Designing a nanobody against an HP domain

A protein surface that mixes oily side chains with acidic ones poses an awkward chemical problem. Covering the oily groups frees them from water, but covering a carboxylate costs energy unless a new partner replaces the water it loses. The site here, a set of helices and loops on an HP domain-containing protein from Euteleostomi, had just this mixture.

The target sequence: MFPSWEHTEDVAEITEMDTEVSNQITLVEDVLAKLCKTIYPLADLLARPLPEGVHPLKLEIYLTDEDFEFALDMTRDEYNTLPAWKQVNLKKAKGLF

The starting binder, a 121-residue nanobody: QVQLVESGGGSVQAGGSLRLSCAASGYTDSIEYMAWFRQAPGKGDERVAVILPAFGMTNYADSVKGRFTISQDNAKNTVYLQMNSLKPEDTALYYCASRDYYSYDYEYNNWGQGTQVTVSS

Predicted starting complex, target first:
């Protein structure tokens, strides 16, 4: 399942702890991380205009767990238990909507 | 490079107050967060208060909410920790830290040496 198009060309030798996790899939994982998960400083998500390419209604997805808990005063797991209208109101109150 | 210097620690009776200062110098325009941490004997580090200076947004550990207040100078090179209603369990080495915009893994990348706070009963 993990796209193998980068695995066949990844020559990163796995002699280090980080590179072993990132072995032949390192290039693919780097590309996927840039496409699927981008982290922004909280300050950038509070400022206007927003960074290019962010989803303006889901700014909380761009936060580290630490920045999430700082900004929203709860863990991501706690937040995910809230009904959608509470999530929206909380984000509006904190400048993330 | 950012340098952080704490001051204001000392000994106080339970119920008393202290005010800590953290003066930042160097390339302070890179700072996104300023925070106070503490390390009590036999315990790990605890982040007790944090401020986002550009927006004045703050947050606190549950253990100190209502008793501690983080604030900043209008010049924004110094943050303070006002500690009220001190308890013996607040005894710790208090140190400040800062995190730059886009620091590696968004970790705190500047650390002070710390100032000791001792609360006797």
């Amino acid at each position: 399942m993990f796209p193998s198009w980068e695995h066949t060309e990844d020559v990163a030798e796995i002699t280090e702890m980080d590179t072993e996790v990132s072995n032949q899939i390192t290039l693919v994982e780097d590309v996927l991380a840039k496409l699927c998960k981008t982290i922004y400083p909280l300050a950038d998500l509070l400022a206007r205009p927003l960074p290019e390419g962010v989803h303006p209604l889901k700014l909380e997805i761009y936060l580290t767990d630490e920045d999430f808990e700082f900004a929203l005063d709860m863990t991501r797991d706690e937040y995910n238990t809230l009904p959608a209208w509470k999530q929206v109101n909380l984000k509006k109150a904190k400048g993330l909507f | 490079q950012v340098q952080l210097v704490e001051s204001g620690g000392g000994s106080v009776q339970a119920g008393g107050s202290l005010r800590l200062s953290c003066a930042a110098s160097g390339y302070t325009d890179s700072i996104e967060y300023m925070a106070w941490f503490r390390q009590a004997p036999g315990k790990g580090d605890e982040r007790v208060a944090v401020i986002l200076p550009a927006f004045g947004m703050t947050n606190y550990a549950d253990s100190v909410k209502g008793r501690f207040t983080i604030s900043q100078d209008n010049a924004k090179n110094t943050v303070y920790l006002q500690m009220n209603s001190l308890k013996p369990e607040d005894t710790a080495l208090y140190y400040c830290a800062s995190r730059d915009y886009y620091s590696y893994d968004y970790e705190y990348n500047n650390w002070g040496q710390g100032t000791q706070v001792t609360v006797s009963s």

All structures and binding outcomes here came from computer prediction, not from measurement. Residues are numbered sequentially along each chain, without an antibody numbering scheme.

In the starting model, the binder's CDR2 loop lay against the target's L42, A43, L46, A47 and F70, while CDR3 reached target I39, P41 and T64. Binder R47, R99 and K65 formed salt bridges with target E66, D67 and D73, respectively. A script chose substitutions in the binder and applied them to the running best, which was replaced only when a design outperformed it.

The first design carried L52R, in CDR2, where leucine had rested against the target's L42 and F70. The substitution is worth a look because it impaired predicted binding. The arginine variant could not be placed reliably on the target, so there were no new contacts to read. A long, charged side chain was probably a poor match for these nonpolar neighbors.

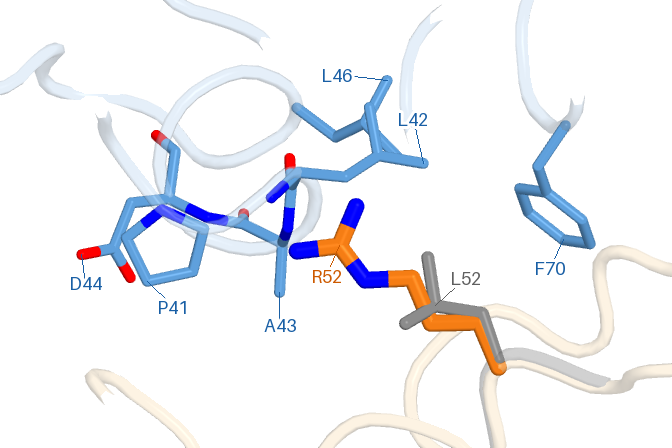
L52R laid onto the earlier design's pose, with the old side chain in gray, the new one in orange and target residues, including L42 and F70, in blue. Each close-up shows one of several predicted models, with close polar atoms joined by dashes; some don't hold up in repeat predictions, and the text doesn't count them.

Y33F removed a hydroxyl from a CDR1 tyrosine that had hydrogen-bonded to target D67 and touched both D67 and F70. When it was introduced into the running best, predicted binding improved greatly, and it was carried forward. The phenylalanine kept touching D67 and F70 and also reached target L42, although the binder's K65 lost its salt bridge. A fully nonpolar ring seems to have been worth more here than the hydrogen bond.

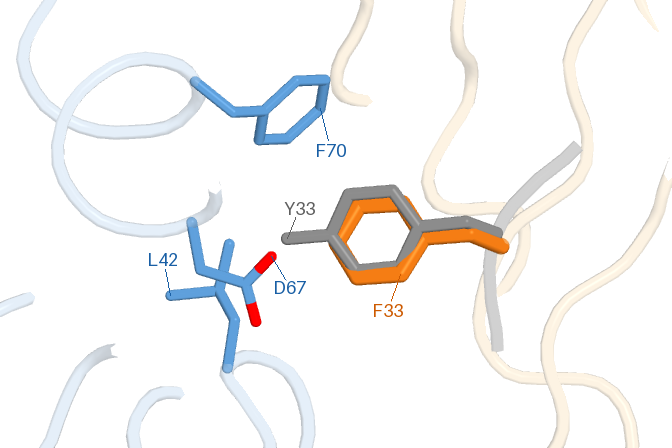
Y33F beside target L42, D67 and F70.

Y106W enlarged a CDR3 tyrosine that had hydrogen-bonded to the backbone of target I39 and lain against I39, P41 and T64. With it in place, predicted binding was far weaker than for the running best. No dependable binding geometry emerged. The larger ring may not have fit this version of the interface, but there were no contacts to confirm that.

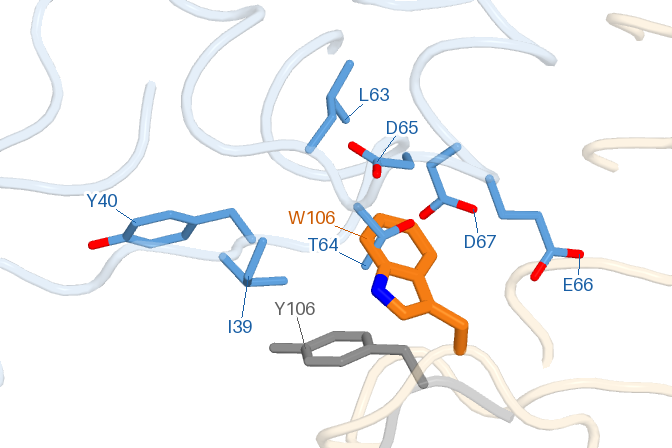
Y106W laid onto the earlier design's pose, near target I39, Y40 and T64.

Y106L replaced the same tyrosine, with its hold on target I39, P41 and T64, with leucine. Think of it as a large downgrade to predicted binding. The position of the binder again became uncertain. Leucine offers neither a hydroxyl nor a broad, flat face, and either loss could have mattered.

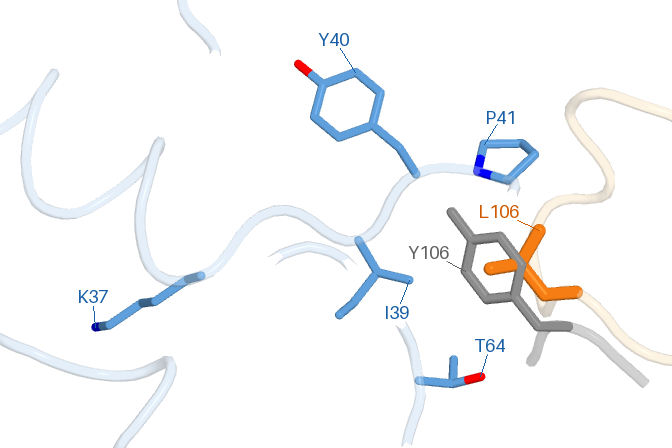
Y106L with target I39, Y40, P41 and T64.

V50A+P53T changed two CDR2 residues: a valine that touched target F70 and a proline with no consistent target contact. Under this pair, predicted affinity went up, and the design became the running best. A50 still touched F70, while T53 had no steady partner. Binder L52 gained contact with target A43, and the salt bridge from binder K65 to target D73 returned. A smaller side chain or a more flexible backbone may have let the loop settle, but neither substitution was tested alone.

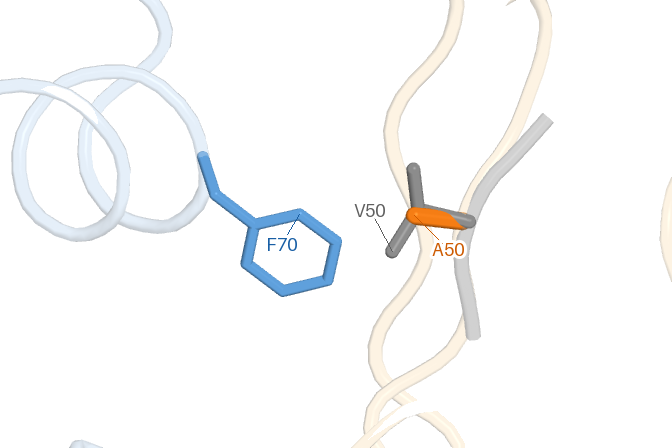
V50A beside target F70.

N59F replaced a CDR2 asparagine that had touched target F70 and hydrogen-bonded to both the F70 backbone and target D73. When it was modeled, the complex was strongly destabilized. The variant found no convincing placement. Phenylalanine can make neither hydrogen bond, and it probably put unwelcome bulk beside the aspartate.

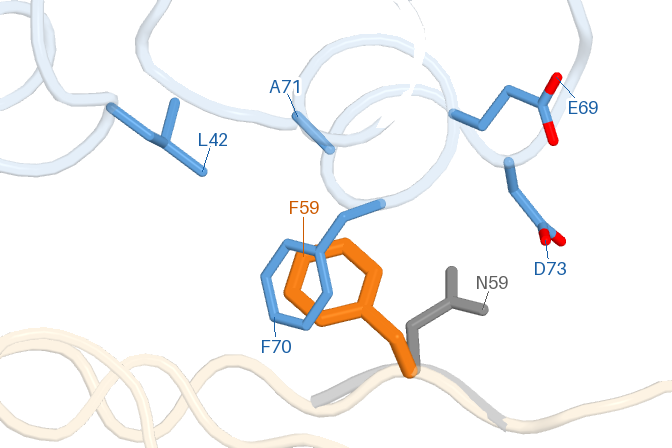
N59F laid onto the earlier design's pose, near target F70 and D73.

Y106W came up again, now in a binder carrying A50 and T53, where the tyrosine still touched target I39, P41 and T64 and bonded to the I39 backbone. The repeat is worth a look because it improved predicted binding, and the tryptophan was kept. It gave up the hydrogen bond but covered I39, P41 and T64 and extended to target Y40. Broader coverage plausibly paid off once CDR2 had changed, though the contacts do not explain why the same substitution had fared so badly before.

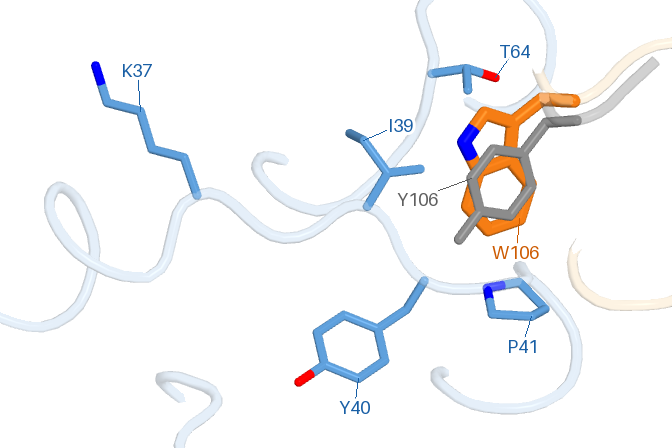
Y106W with target I39, Y40, P41 and T64.

F33S+I51V removed the ring that lay against target L42, D67 and F70 and shortened a CDR2 isoleucine that only grazed F70. When the pair was introduced into the running best, predicted binding declined sharply. The model could not settle on a bound arrangement. The missing ring was the likelier cause, but this design alone could not separate the two changes.

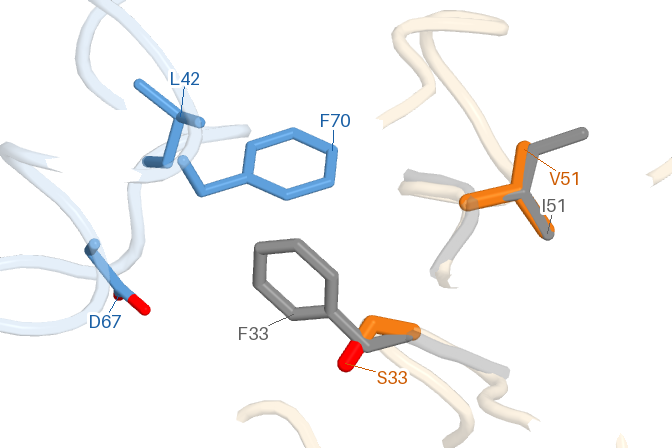
F33S+I51V laid onto the earlier design's pose, near target L42, D67 and F70.

A50Y put a large aromatic residue where alanine's methyl group had met target F70. With it in place, predicted binding was much weaker than for the running best, and the docking was unreliable. If a methyl group already reached F70, there was probably little room for a whole ring.

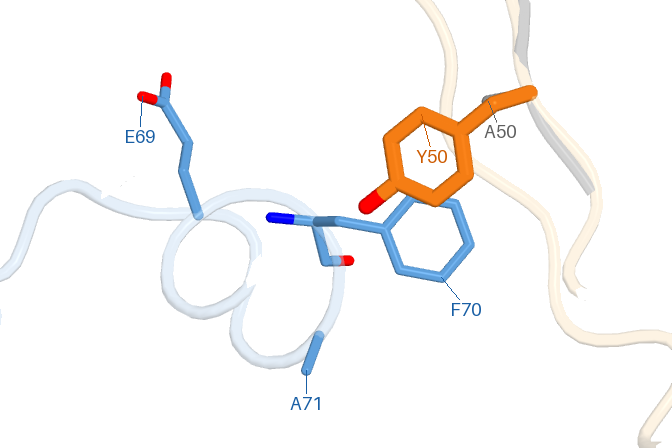
A50Y laid onto the earlier design's pose, near target E69, F70 and A71.

F33H exchanged the phenylalanine touching target L42, D67 and F70 for a smaller, polar ring. Think of it as a downgrade to predicted binding. Histidine retained only F70. Elsewhere, binder Y101 gained contact with target D44, but binder L52 lost F70 and binder K65 lost its salt bridge. Like the earlier tyrosine, histidine missed L42, suggesting that a ring served best here without polar atoms.

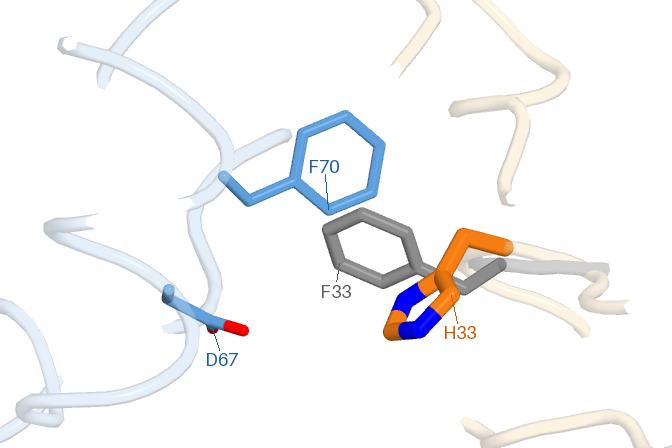
F33H with target D67 and F70, the old binder laid onto the new pose.

L52F enlarged the leucine nestled among target L42, A43 and F70. Under this substitution, predicted affinity went down steeply, leaving no trustworthy complex to inspect. Since phenylalanine is also nonpolar, the likely trouble was fitting a rigid ring into a space suited to leucine.

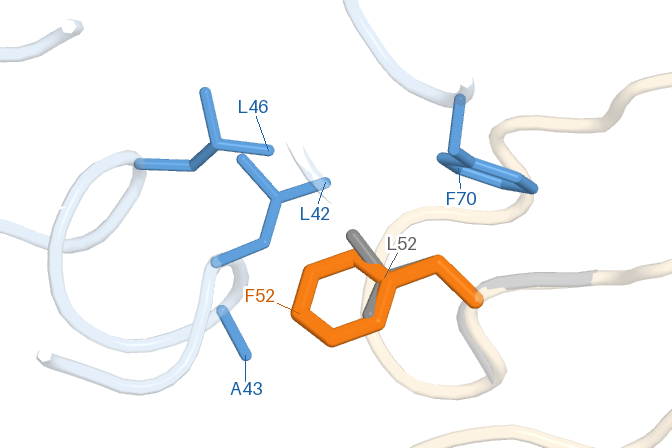
L52F laid onto the earlier design's pose, near target L42, A43, L46 and F70.

F33Y+I51Q restored the hydroxyl to the ring touching target L42, D67 and F70 and put glutamine in place of the isoleucine that brushed F70. When the pair was modeled, the complex was greatly destabilized. Y33 regained its hydrogen bond to D67 but lost L42, and Q51 remained marginal. Binder M57 and Y104 picked up target K94 and I39, respectively, while binder E32 lost its hold on target A43 and binder W106 lost I39. The result agreed with the earlier preference for phenylalanine, though the glutamine may have contributed.

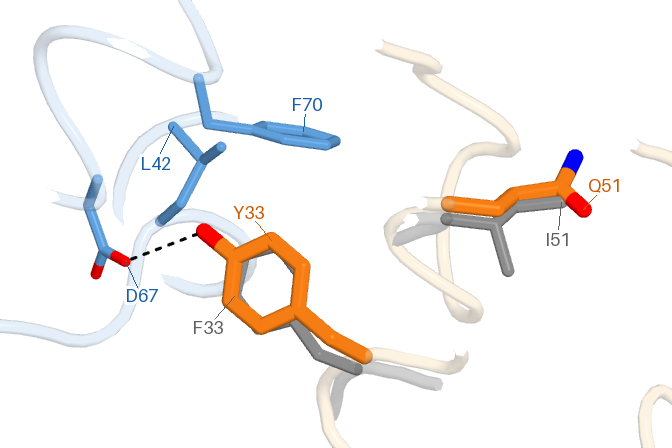
F33Y+I51Q with target L42, D67 and F70.

F33S then appeared alone, again taking the ring away from target L42, D67 and F70. It is worth a look because it severely impaired predicted binding without any change at position 51. No reliable placement was found. Serine was presumably too small and polar to cover this patch, and its effect was enough to account for the loss with F33S+I51V.

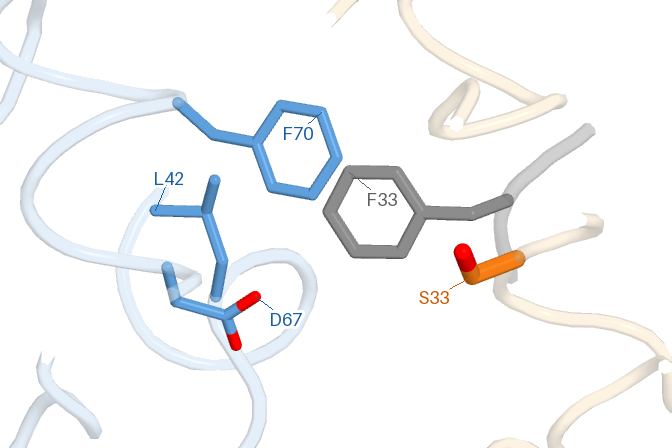
F33S with target L42, D67 and F70.

L52Y put tyrosine in place of the leucine contacting target L42, A43 and F70. When it was introduced into the running best, predicted binding declined heavily, and the binder's position was left in doubt. As with phenylalanine, the ring probably fit poorly, and it brought a hydroxyl into oily surroundings as well.

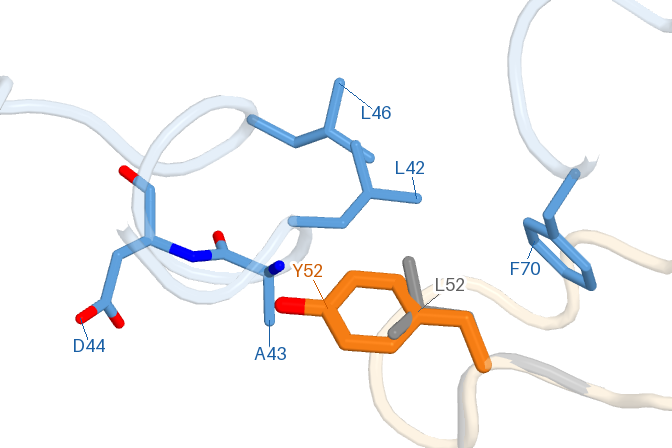
L52Y laid onto the earlier design's pose, near target L42, A43, L46 and F70.

E32L+A50G removed the methyl group touching target F70 and replaced a CDR1 glutamate. That glutamate had touched target P41 and A43 and hydrogen-bonded to the backbone of L42 and A43, despite lying near the like charge of target D67. With both in place, predicted binding was far weaker than for the running best, with no credible bound structure. Losing the hydrogen bonds may have outweighed any relief from repulsion, or glycine may have loosened CDR2. The two effects could not be separated.

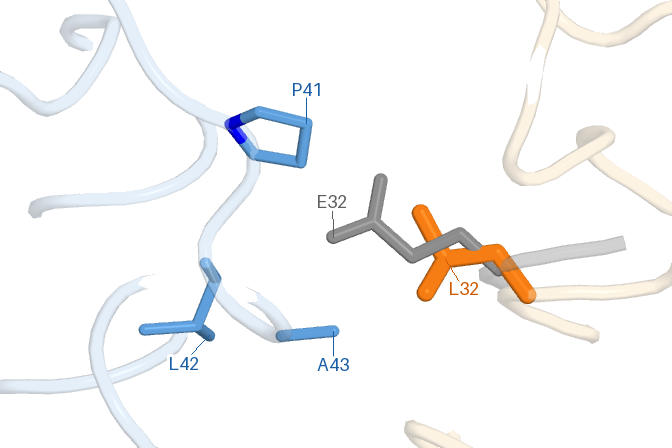
E32L with target P41, L42 and A43.

A50M lengthened the alanine next to target F70 into a flexible, nonpolar chain. Think of it as a major downgrade to predicted binding. The binder shifted on the target, the methionine made no consistent contact, and binder K65 lost its bridge to target D73. Together with A50Y, this suggested that the space was too tight even for a long side chain that can bend.

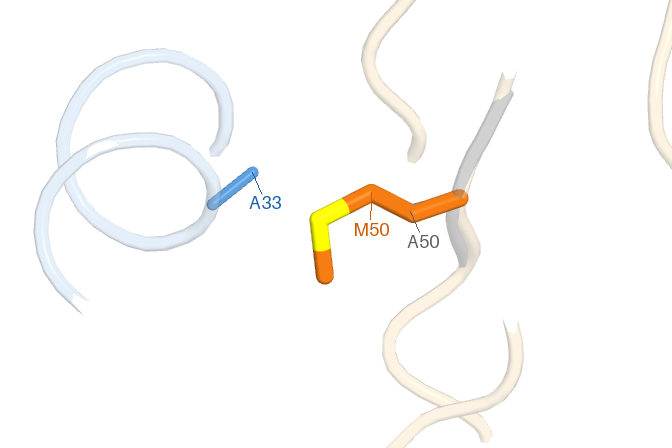
A50M with target A33, the old binder laid onto the new pose.

R99Q neutralized the CDR3 arginine that had formed a salt bridge with target D67. Under this substitution, predicted affinity went down a long way, and the binding mode became unclear. Glutamine is shorter and uncharged, so it probably left D67 poorly compensated beside the binder's F33 and acidic E32.

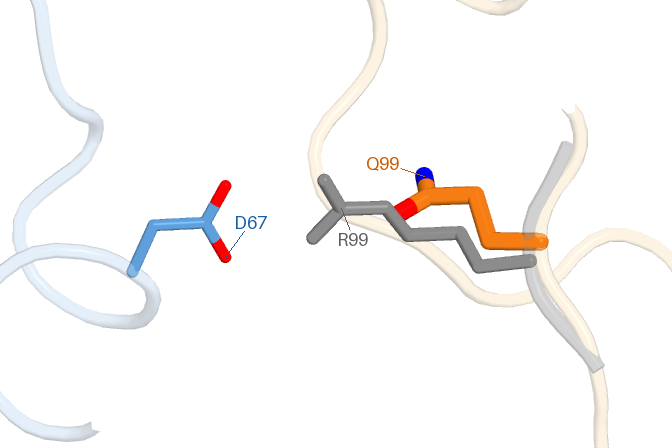
R99Q laid onto the earlier design's pose, near target D67.

F33Y+W106I changed both the ring against target L42, D67 and F70 and the ring spanning target I39, Y40, P41 and T64. When the pair was modeled, the complex was markedly destabilized. Y33 again traded L42 for a hydrogen bond to D67, and I106 reached only T64. Binder M57 gained target K94 and binder R99 gained a salt bridge to target E66, but binder E32 and Y101 lost contact with target A43 and P41, respectively. Reduced nonpolar coverage was a likely cause, with each substitution's share unknown.

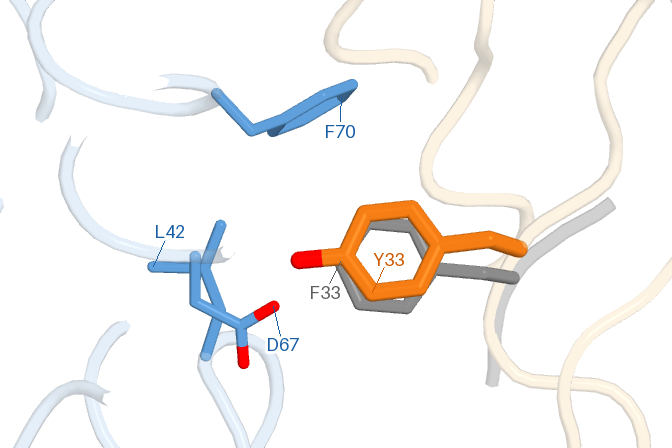
F33Y with target L42, D67 and F70.

L52D swapped the leucine among target L42, A43 and F70 for a short, acidic residue. It is worth a look because it badly impaired predicted binding. No well-defined complex emerged. Burying a carboxylate among nonpolar groups, on an already acidic surface, was probably costly.

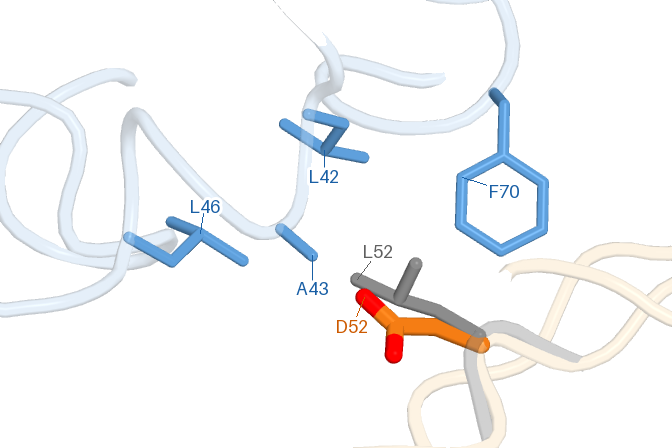
L52D laid onto the earlier design's pose, near target L42, A43, L46 and F70.

The best design overall was Y33F+V50A+P53T+Y106W. Its predicted binding was far better than that of the starting nanobody, and its interface was modeled with confidence.

The final sequence: QVQLVESGGGSVQAGGSLRLSCAASGYTDSIEFMAWFRQAPGKGDERVAAILTAFGMTNYADSVKGRFTISQDNAKNTVYLQMNSLKPEDTALYYCASRDYYSYDWEYNNWGQGTQVTVSS

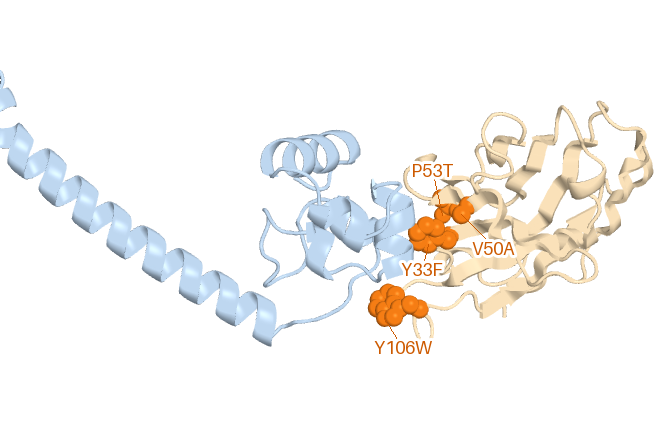
The whole final complex, with the target in pale blue, the binder in pale orange and the side chains that differ from the start as orange spheres.

The predictions favor a closely fitted nonpolar center over the target's L42 and F70. On the binder, that means phenylalanine at 33, leucine at 52 and a small residue at 50, where alanine gained ground together with T53. Over target I39, Y40, P41 and T64, they favor a broad aromatic side chain at binder position 106, with tryptophan preferred only after the CDR2 changes. Binder F55, M57, Y101 and Y102 added further contacts but were never varied.

Around that center, the predictions favor keeping polar partners: binder R99 for target D67, and binder N59 for target D73 and the F70 backbone. The backbone hydrogen bonds of binder E32 and the salt bridges of binder R47 and K65 also featured in the final model, though none of these residues was changed alone. The models argue against polar side chains at 33, charges or rings at 52, bulk at 50, aliphatic replacements at 106, and removing the partners of the target's aspartates.